Editing a minibinder against a STAS domain-containing protein

The target is a STAS domain-containing protein from Gammaproteobacteria: MAKNSKKNKSTAQDITIDCGDLLDISMVNEINQKLKESLSAGRDISINISNIERIDTAGAQMLCAFYQDAKSKKIKCEWTPPSGIFSKSIEQLGLSEHLEIPATS

The starting minibinder is: SIMEELKEKIKELIKTLKEQLKKSSDPKEVMKEFIKPATRLGLEFAKKSSNPLEILKLTNKFVDVYERGENSDPSEVVSKLEKLLQ

A model of the two together, with the target as the first chain:
Amino acid sequence: MAKNSKKNKSTAQDITIDCGDLLDISMVNEINQKLKESLSAGRDISINISNIERIDTAGAQMLCAFYQDAKSKKIKCEWTPPSGIFSKSIEQLGLSEHLEIPATS
Amino acid sequence: SIMEELKEKIKELIKTLKEQLKKSSDPKEVMKEFIKPATRLGLEFAKKSSNPLEILKLTNKFVDVYERGENSDPSEVVSKLEKLLQ
């Protein structure tokens, strides 16, 4: 008997975008395409930022722009608990309030 | 163009930065307060652009100049920031 750990999870399939361990300008085109596709699906979105070990300003800005776009379209978008590197980088760039990030993982 | 509008807004920020550096007894603190508005401008203009990659690249270069020059002479850092807008 296989059970989903979140019994109250919507039967609309949530889309998970995994940012991996490196999110910088070299990854922007690939990740941005996945983000845009998730907005077209009209489903709830979860962005996995828990494993990020390196991020630059381009990666941070891309995620921020995406989150604000999802909010403007009324699409539910949530973050996994952030890595310490992600949280520190976002704070140093002054982007923390734009992302509504949960407590550090 | 969107890129030229962004560059003009950043020139205004640099002008303010230079004025604040003249008045300040703590230039490192003044430099810290510059990078956050610059990052916010880059974000807002990337959101307006249908092809934000060049805007993201410019903002990356700005932050990189700031981070590498955090302990450097502020006037040299400002000069490098100005060169990115040319």
């Amino acid at each position: 008997m296989a059970k989903n750990s979140k019994k109250n999870k919507s039967t609309a399939q949530d889309i998970t975008i995994d940012c991996g361990d490196l999110l910088d300008i070299s990854m922007v085109n690939e990740i941005n395409q996945k983000l845009k596709e998730s907005l077209s699906a009209g489903r709830d979105i979860s962005i996995n930022i828990s494993n990020i070990e390196r991020i630059d300003t381009a990666g941070a800005q891309m995620l921020c722009a995406f989150y604000q776009d999802a909010k403007s379209k009324k699409i539910k978008c949530e973050w996994t608990p952030p890595s310490g590197i992600f949280s520190k980088s976002i704070e140093q760039l002054g982007l923390s309030e734009h992302l509504e990030i949960p407590a550090t993982s | 163009s969107i890129m030229e509008e962004l560059k003009e807004k950043i020139k205004e920020l640099i002008k303010t930065l230079k004025e604040q550096l003249k008045k300040s007894s703590d230039p490192k603190e003044v430099m810290k307060e510059f990078i956050k508005p610059a990052t916010r401008l880059g974000l807002e203009f990337a959101k307006k652009s249908s092809n934000p990659l060049e805007i993201l690249k410019l903002t990356n270069k700005f932050v990189d100049v700031y981070e590498r020059g955090e302990n450097s002479d502020p006037s040299e850092v400002v000069s490098k920031l100005e060169k990115l807008l040319q």

All structures and binding outcomes here are computed predictions, and none comes from an experiment.

The first mutant changes the binder's alanine 46 to valine and aspartate 73 to proline, for a predicted gain. Val46, on helix 2, just reaches the target's Gln61 and Ala65, where alanine made no lasting contact, and the binder's Arg40 gains a hydrogen bond to the backbone of target Gly94. Pro73 sits in a loop off the interface. Either edit could be responsible, and both carry forward.

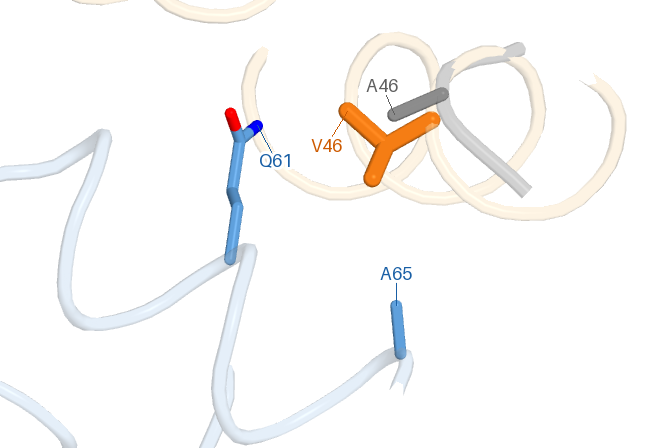
Alanine 46 to valine near target Gln61 and Ala65, with the old side chain gray, the new one orange and the target's residues blue. The close-ups each come from a single predicted structure, whose polar contacts are dashed; the discussion ignores those that don't recur across predictions.

Returning valine 46 to alanine while changing serine 72 to aspartate brings a large predicted loss against the best design so far. The light touch on the target's Gln61 and Ala65 disappears, and binder Thr39 stops packing against target Leu93 and Leu95. That hints that valine helps, although Asp72, a loop residue with no target contact, may share the blame.

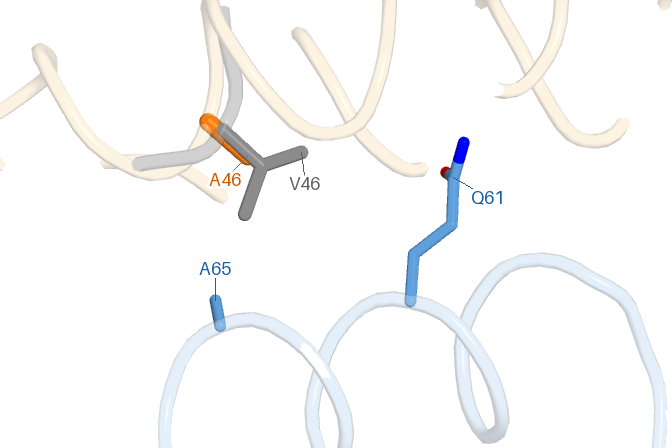
Valine 46 to alanine, with target Gln61 and Ala65.

Lysine 36 to tyrosine with lysine 57 to methionine gives a predicted loss. Tyr36, on helix 2, adds the target's Leu93 to the existing Gly94 contact, while Met57, on helix 3, meets target Ile25 as lysine did. Binder Thr39 and Arg40 both give up packing nearby, so the ring may disturb its neighbors.

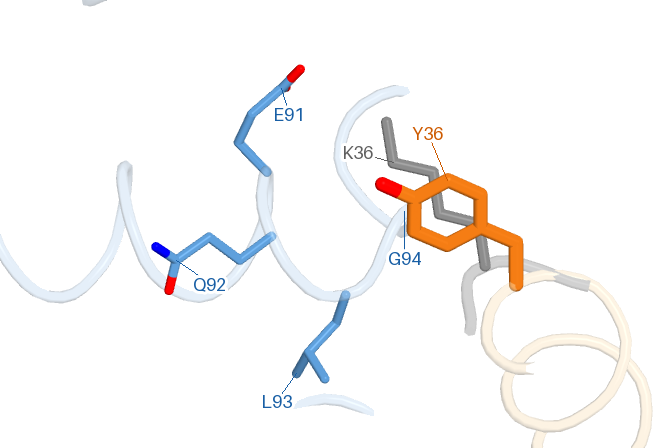
Lysine 36 to tyrosine, with target Glu91, Gln92, Leu93 and Gly94.

A large predicted loss follows from leucine 43 to glutamine and lysine 47 to methionine, both on helix 2. Leu43 lies against the target's Gln61, Cys64, Ala65 and His98, and polar glutamine keeps only Gln61 and Cys64. Met47 still packs against target Ala65 and Gln68, but cannot replace lysine's hydrogen bond to Gln68.

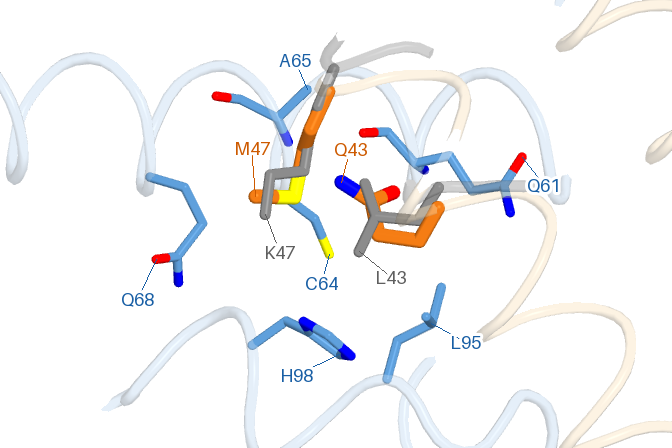
Leucine 43 to glutamine and lysine 47 to methionine, with target Gln61, Cys64, Ala65, Gln68, Leu95 and His98.

The next mutant takes leucine 43 to alanine and leucine 56 to glycine, and the result is a predicted loss. Ala43 falls short of the target's Ala65 and His98. On helix 3, Gly56 only grazes the surface where leucine rested on target Val28 and Ala58. Both edits remove hydrophobic bulk, and glycine also tends to weaken helices.

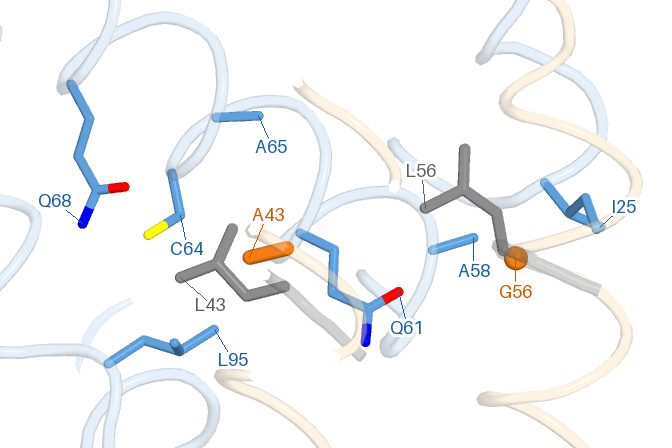
Leucine 43 to alanine and leucine 56 to glycine, with target residues including Ala58, Gln61, Cys64 and Ala65.

Changing lysine 36 to glutamine and asparagine 60 to isoleucine produces a large predicted loss. Gln36 keeps the contact with target Gly94. Asn60, on helix 3, hydrogen bonds to the target's Asp56 and to the backbone of its Thr57 and Ala58. Isoleucine packs in the same spot and reaches target Ile25, but makes none of these bonds, probably leaving polar groups without partners.

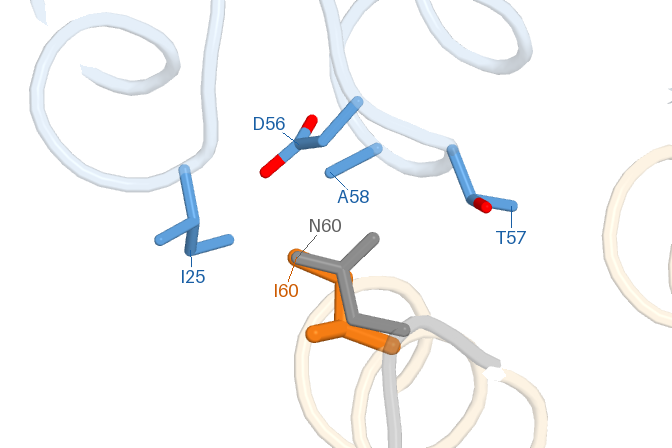
Asparagine 60 to isoleucine, with target Ile25, Asp56, Thr57 and Ala58.

With valine 46 to glutamine and leucine 56 to phenylalanine, there is a predicted loss. Gln46 settles against the target's Ala65, and Phe56 leaves target Val28 to spread across Ala58, Gln61, Met62 and Ala65. Meanwhile binder Lys47 loses its hold on target Ala65 and Gln68, perhaps crowded out by the larger side chains.

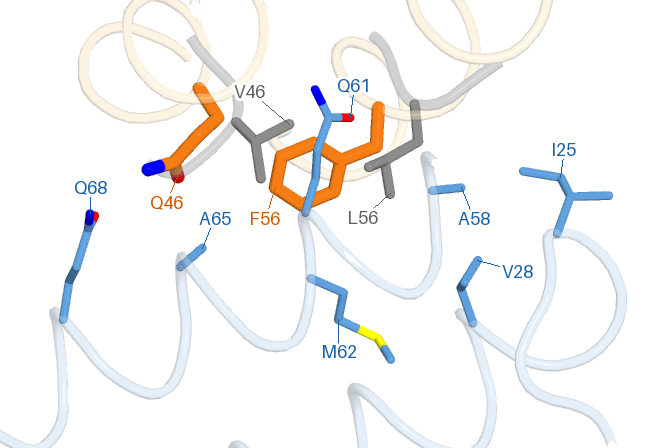
Valine 46 to glutamine and leucine 56 to phenylalanine, with target residues including Ala58, Met62, Ala65 and Gln68.

Pairing leucine 56 to phenylalanine with leucine 53 to histidine leaves predicted binding about the same. His53, on helix 3, leans on the target's Ile25, which leucine only brushed. The ring at 56 keeps target Val28 and Ala58 and adds Met62, and binder Lys47 retains its hydrogen bond. Phenylalanine seems tolerable here, but the earlier best design stays.

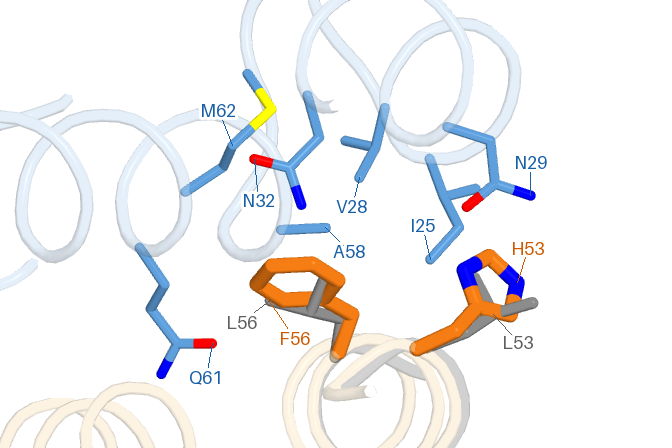
Leucine 56 to phenylalanine and leucine 53 to histidine, with target residues including Ile25, Val28, Ala58 and Met62.

Proline 37 to valine with lysine 57 to serine yields a predicted gain, and both edits are kept. Position 37 has no lasting target contact either way, and serine nearly lets go of the target's Ile25. Those contacts do not explain the gain. Removing a proline may regularize helix 2, where the neighboring Lys36 now reaches target Leu93.

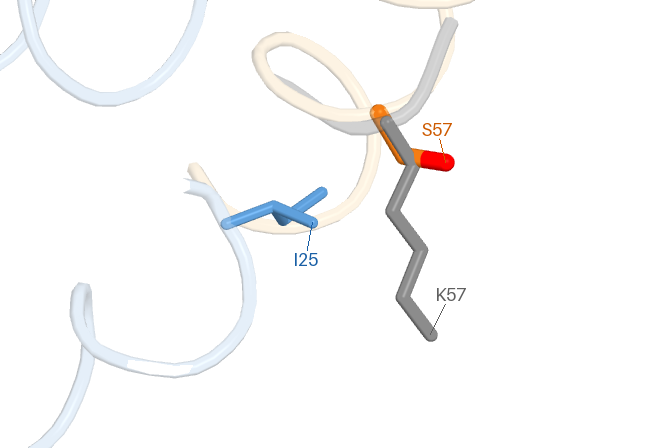
Lysine 57 to serine, with target Ile25.

Leucine 43 to alanine, this time with serine 57 to leucine, ends in a large predicted loss. Leu57 restores packing on the target's Ile25, but Ala43 holds only target Cys64, and binder Lys47 loses its hydrogen bond to target Gln68. The underfilled site at 43 is the likelier cause.

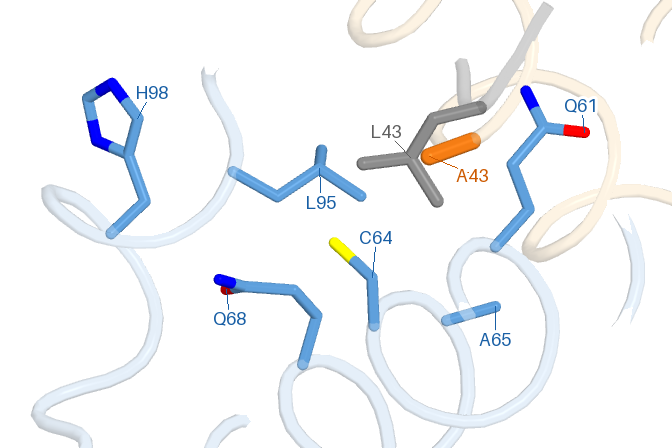
Leucine 43 to alanine, with target Gln61, Cys64, Ala65, Gln68, Leu95 and His98.

Another mutant combines lysine 36 to glutamine with asparagine 60 to glycine, at a large predicted loss. Gln36 trades its contact with target Gly94 for a hydrogen bond to the backbone of target Gln92. Gly60 forfeits all of asparagine's hydrogen bonds and only skims target Thr57. Those bonds look important, though both replacements of Asn60 come with Gln36, so the effects cannot be separated.

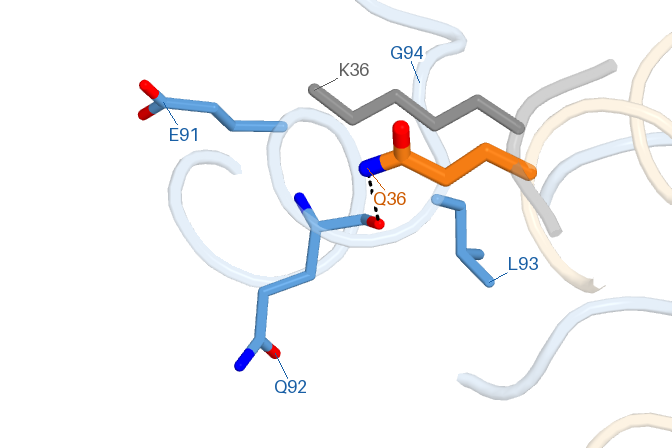
Lysine 36 to glutamine, with target Glu91, Gln92, Leu93 and Gly94.

Serine 57 back to lysine, together with leucine 81 to methionine, makes little predicted difference, and neither is kept. Lys57 regains the target's Ile25, while position 81, on helix 4, stays off the interface. This suggests that the earlier gain owes more to Val37 than to Ser57.

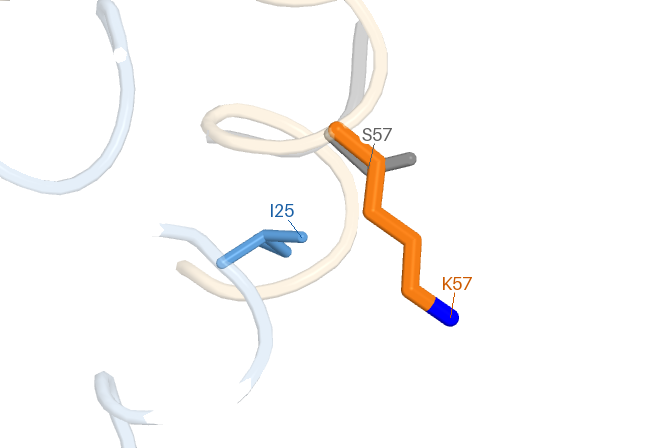
Serine 57 to lysine, with target Ile25.

For lysine 47 to leucine plus leucine 56 to phenylalanine, the outcome is a predicted loss. Phe56 adds the target's Val28 and Met62 to its contacts. Leu47 preserves the packing on target Ala65 and Gln68 but drops the hydrogen bond. Since phenylalanine was tolerated when that bond survived, its absence is the more plausible cause.

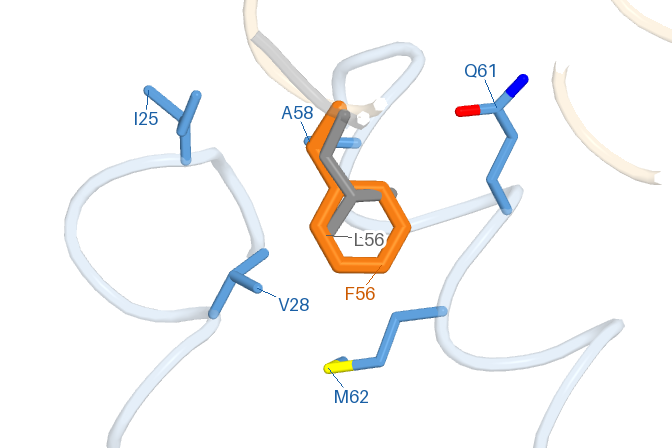
Leucine 56 to phenylalanine, with target Ile25, Val28, Ala58, Gln61 and Met62.

A predicted gain comes from leucine 56 to methionine and lysine 61 to glutamine, and both join the best design so far. Met56 keeps the target's Ala58 and exchanges target Gln61 for Val28 and Met62, while binder Leu53 also settles onto Val28. A flexible, unbranched chain may suit this hydrophobic patch. The binder's own Gln61 makes no lasting target contact, but could contribute indirectly.

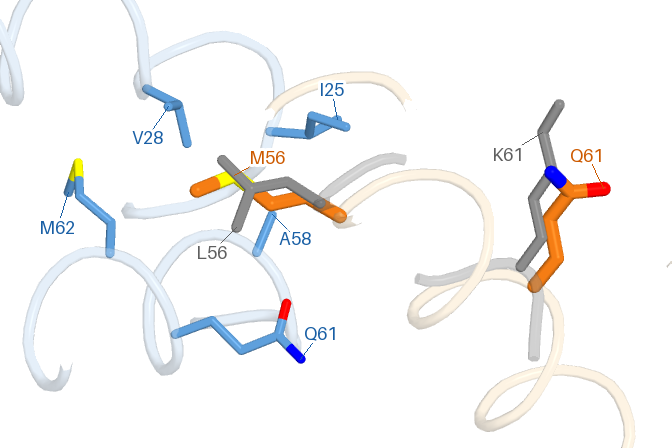
Leucine 56 to methionine and lysine 61 to glutamine, with target Ile25, Val28, Ala58, Gln61 and Met62.

Leucine 43 to tryptophan and valine 63 to alanine together cause a large predicted loss. Trp43 reaches the target's Gln68 and Leu95 but leaves its Gln61, and binder Lys47 no longer hydrogen bonds to Gln68. On helix 3, Ala63 gives up most of valine's packing against target Thr57 and Leu93. One side chain may be too big and the other too small, and a new salt bridge from binder Arg40 to target Glu97 does not compensate.

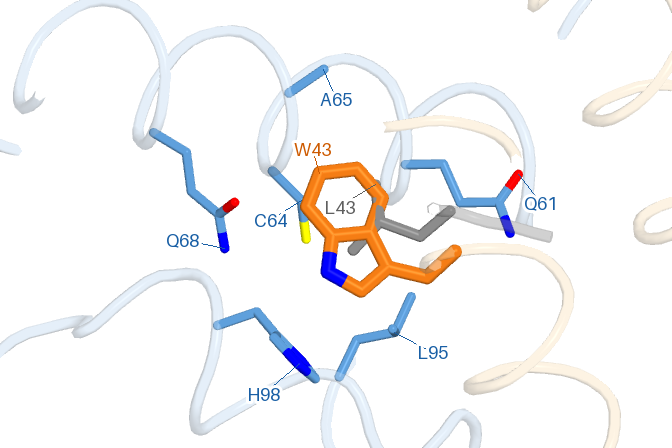
Leucine 43 to tryptophan, with target Gln61, Cys64, Ala65, Gln68, Leu95 and His98.

Combining lysine 36 to glutamine with leucine 43 to methionine leads to a large predicted loss. Gln36 keeps lysine's packing and adds a hydrogen bond to the backbone of target Gln92. Met43 retains the target's Cys64 and His98 but misses its Gln61 and Ala65. Leucine's branched shape may matter, although every mutant carrying Gln36 has also fared much worse.

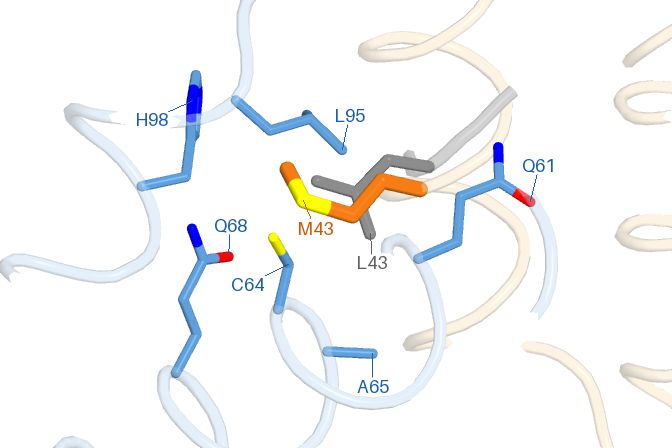
Leucine 43 to methionine, with target Gln61, Cys64, Ala65, Gln68, Leu95 and His98.

Isoleucine 2 to phenylalanine and leucine 81 to isoleucine bring no clear predicted change and are set aside. These positions, on helices 1 and 4, make no lasting contact with the target before or after.

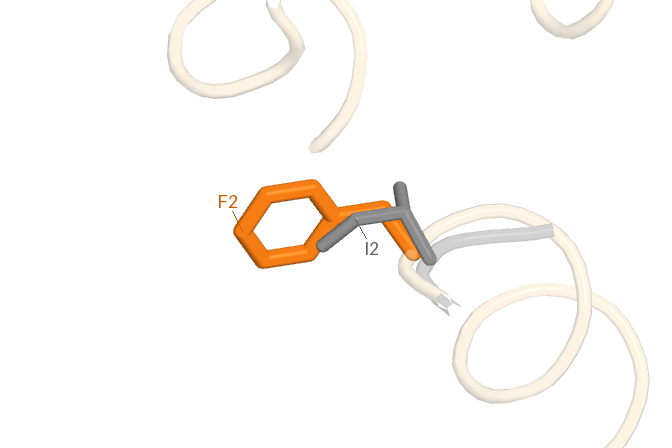
Isoleucine 2 to phenylalanine, with no target residue close enough to draw.

Arginine 40 to leucine with leucine 43 to tyrosine gives a large predicted loss. Leu40 cannot make arginine's hydrogen bond to the backbone of target Gly94, and its packing on Gly94 and His98 fades. Tyr43, like tryptophan, loses the target's Gln61, and the bond from binder Lys47 to target Gln68 breaks again.

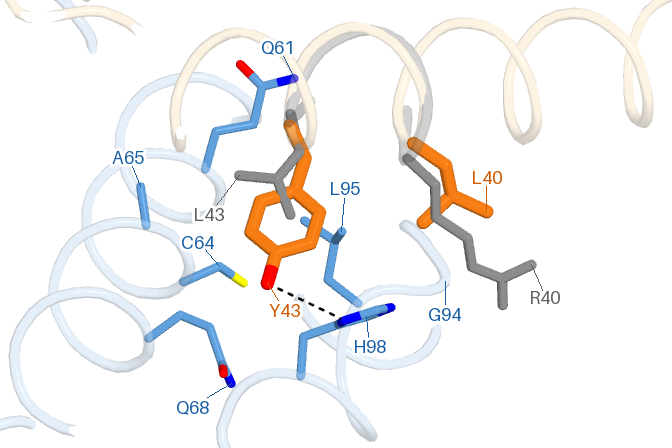
Leucine 43 to tyrosine and arginine 40 to leucine, with target residues including Gln61, Gln68, Gly94 and His98.

Changing leucine 53 to arginine and threonine 59 to aspartate leaves the prediction about level, so neither is adopted. Arg53 gives up the target's Val28 and hydrogen bonds to its Asn29 and the backbone of its Ile25. Asp59, on helix 3, bonds to target Gln61 but leaves target Thr57. The new bonds may only offset the lost packing and the cost of taking charges out of water.

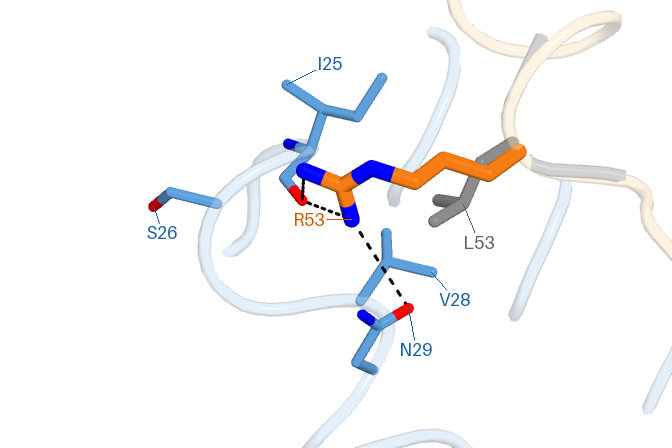
Leucine 53 to arginine, with target Ile25, Ser26, Val28 and Asn29.

The best design overall carries Val37, Val46, Met56, Ser57, Gln61 and Pro73. It shows a large predicted gain over the start, with a confidently modelled interface. Its sequence is: SIMEELKEKIKELIKTLKEQLKKSSDPKEVMKEFIKVATRLGLEFVKKSSNPLEIMSLTNQFVDVYERGENSPPSEVVSKLEKLLQ

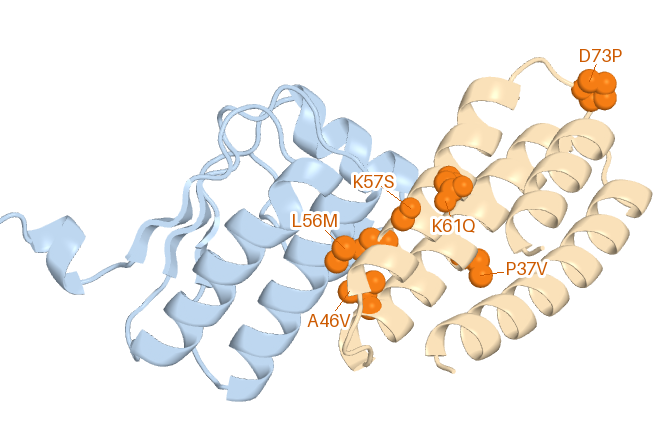
The final complex, with the target pale blue, the binder pale orange and the side chains that differ from the start as orange spheres.

The predictions favor a binder whose helices 2 and 3 combine well-fitted hydrophobic side chains with a few hydrogen bonds, though paired edits make each position's role an inference. Position 43 wants leucine against the target's Gln61, Cys64, Ala65 and His98, since every mutant with a smaller, polar, unbranched or aromatic replacement does worse. Methionine at 56 suits target Val28, Ala58 and Met62, and valine at 63 covers target Thr57 and Leu93. Valine is also favored at 46, and at 37 in place of proline.

For polar contacts, the predictions favor Asn60 bonding to the target's Asp56, Thr57 and Ala58, Lys47 to its Gln68, and Arg40 to its Gly94 backbone. Thr39 holds target Gln61 and Leu95, Lys36 is best left beside target Leu93 and Gly94, and positions 53, 57 and 59 appear more forgiving. The things to avoid are glycine at the interface, hydrophobic replacements for the hydrogen-bonding side chains, and bulk that disrupts a neighbor's contacts.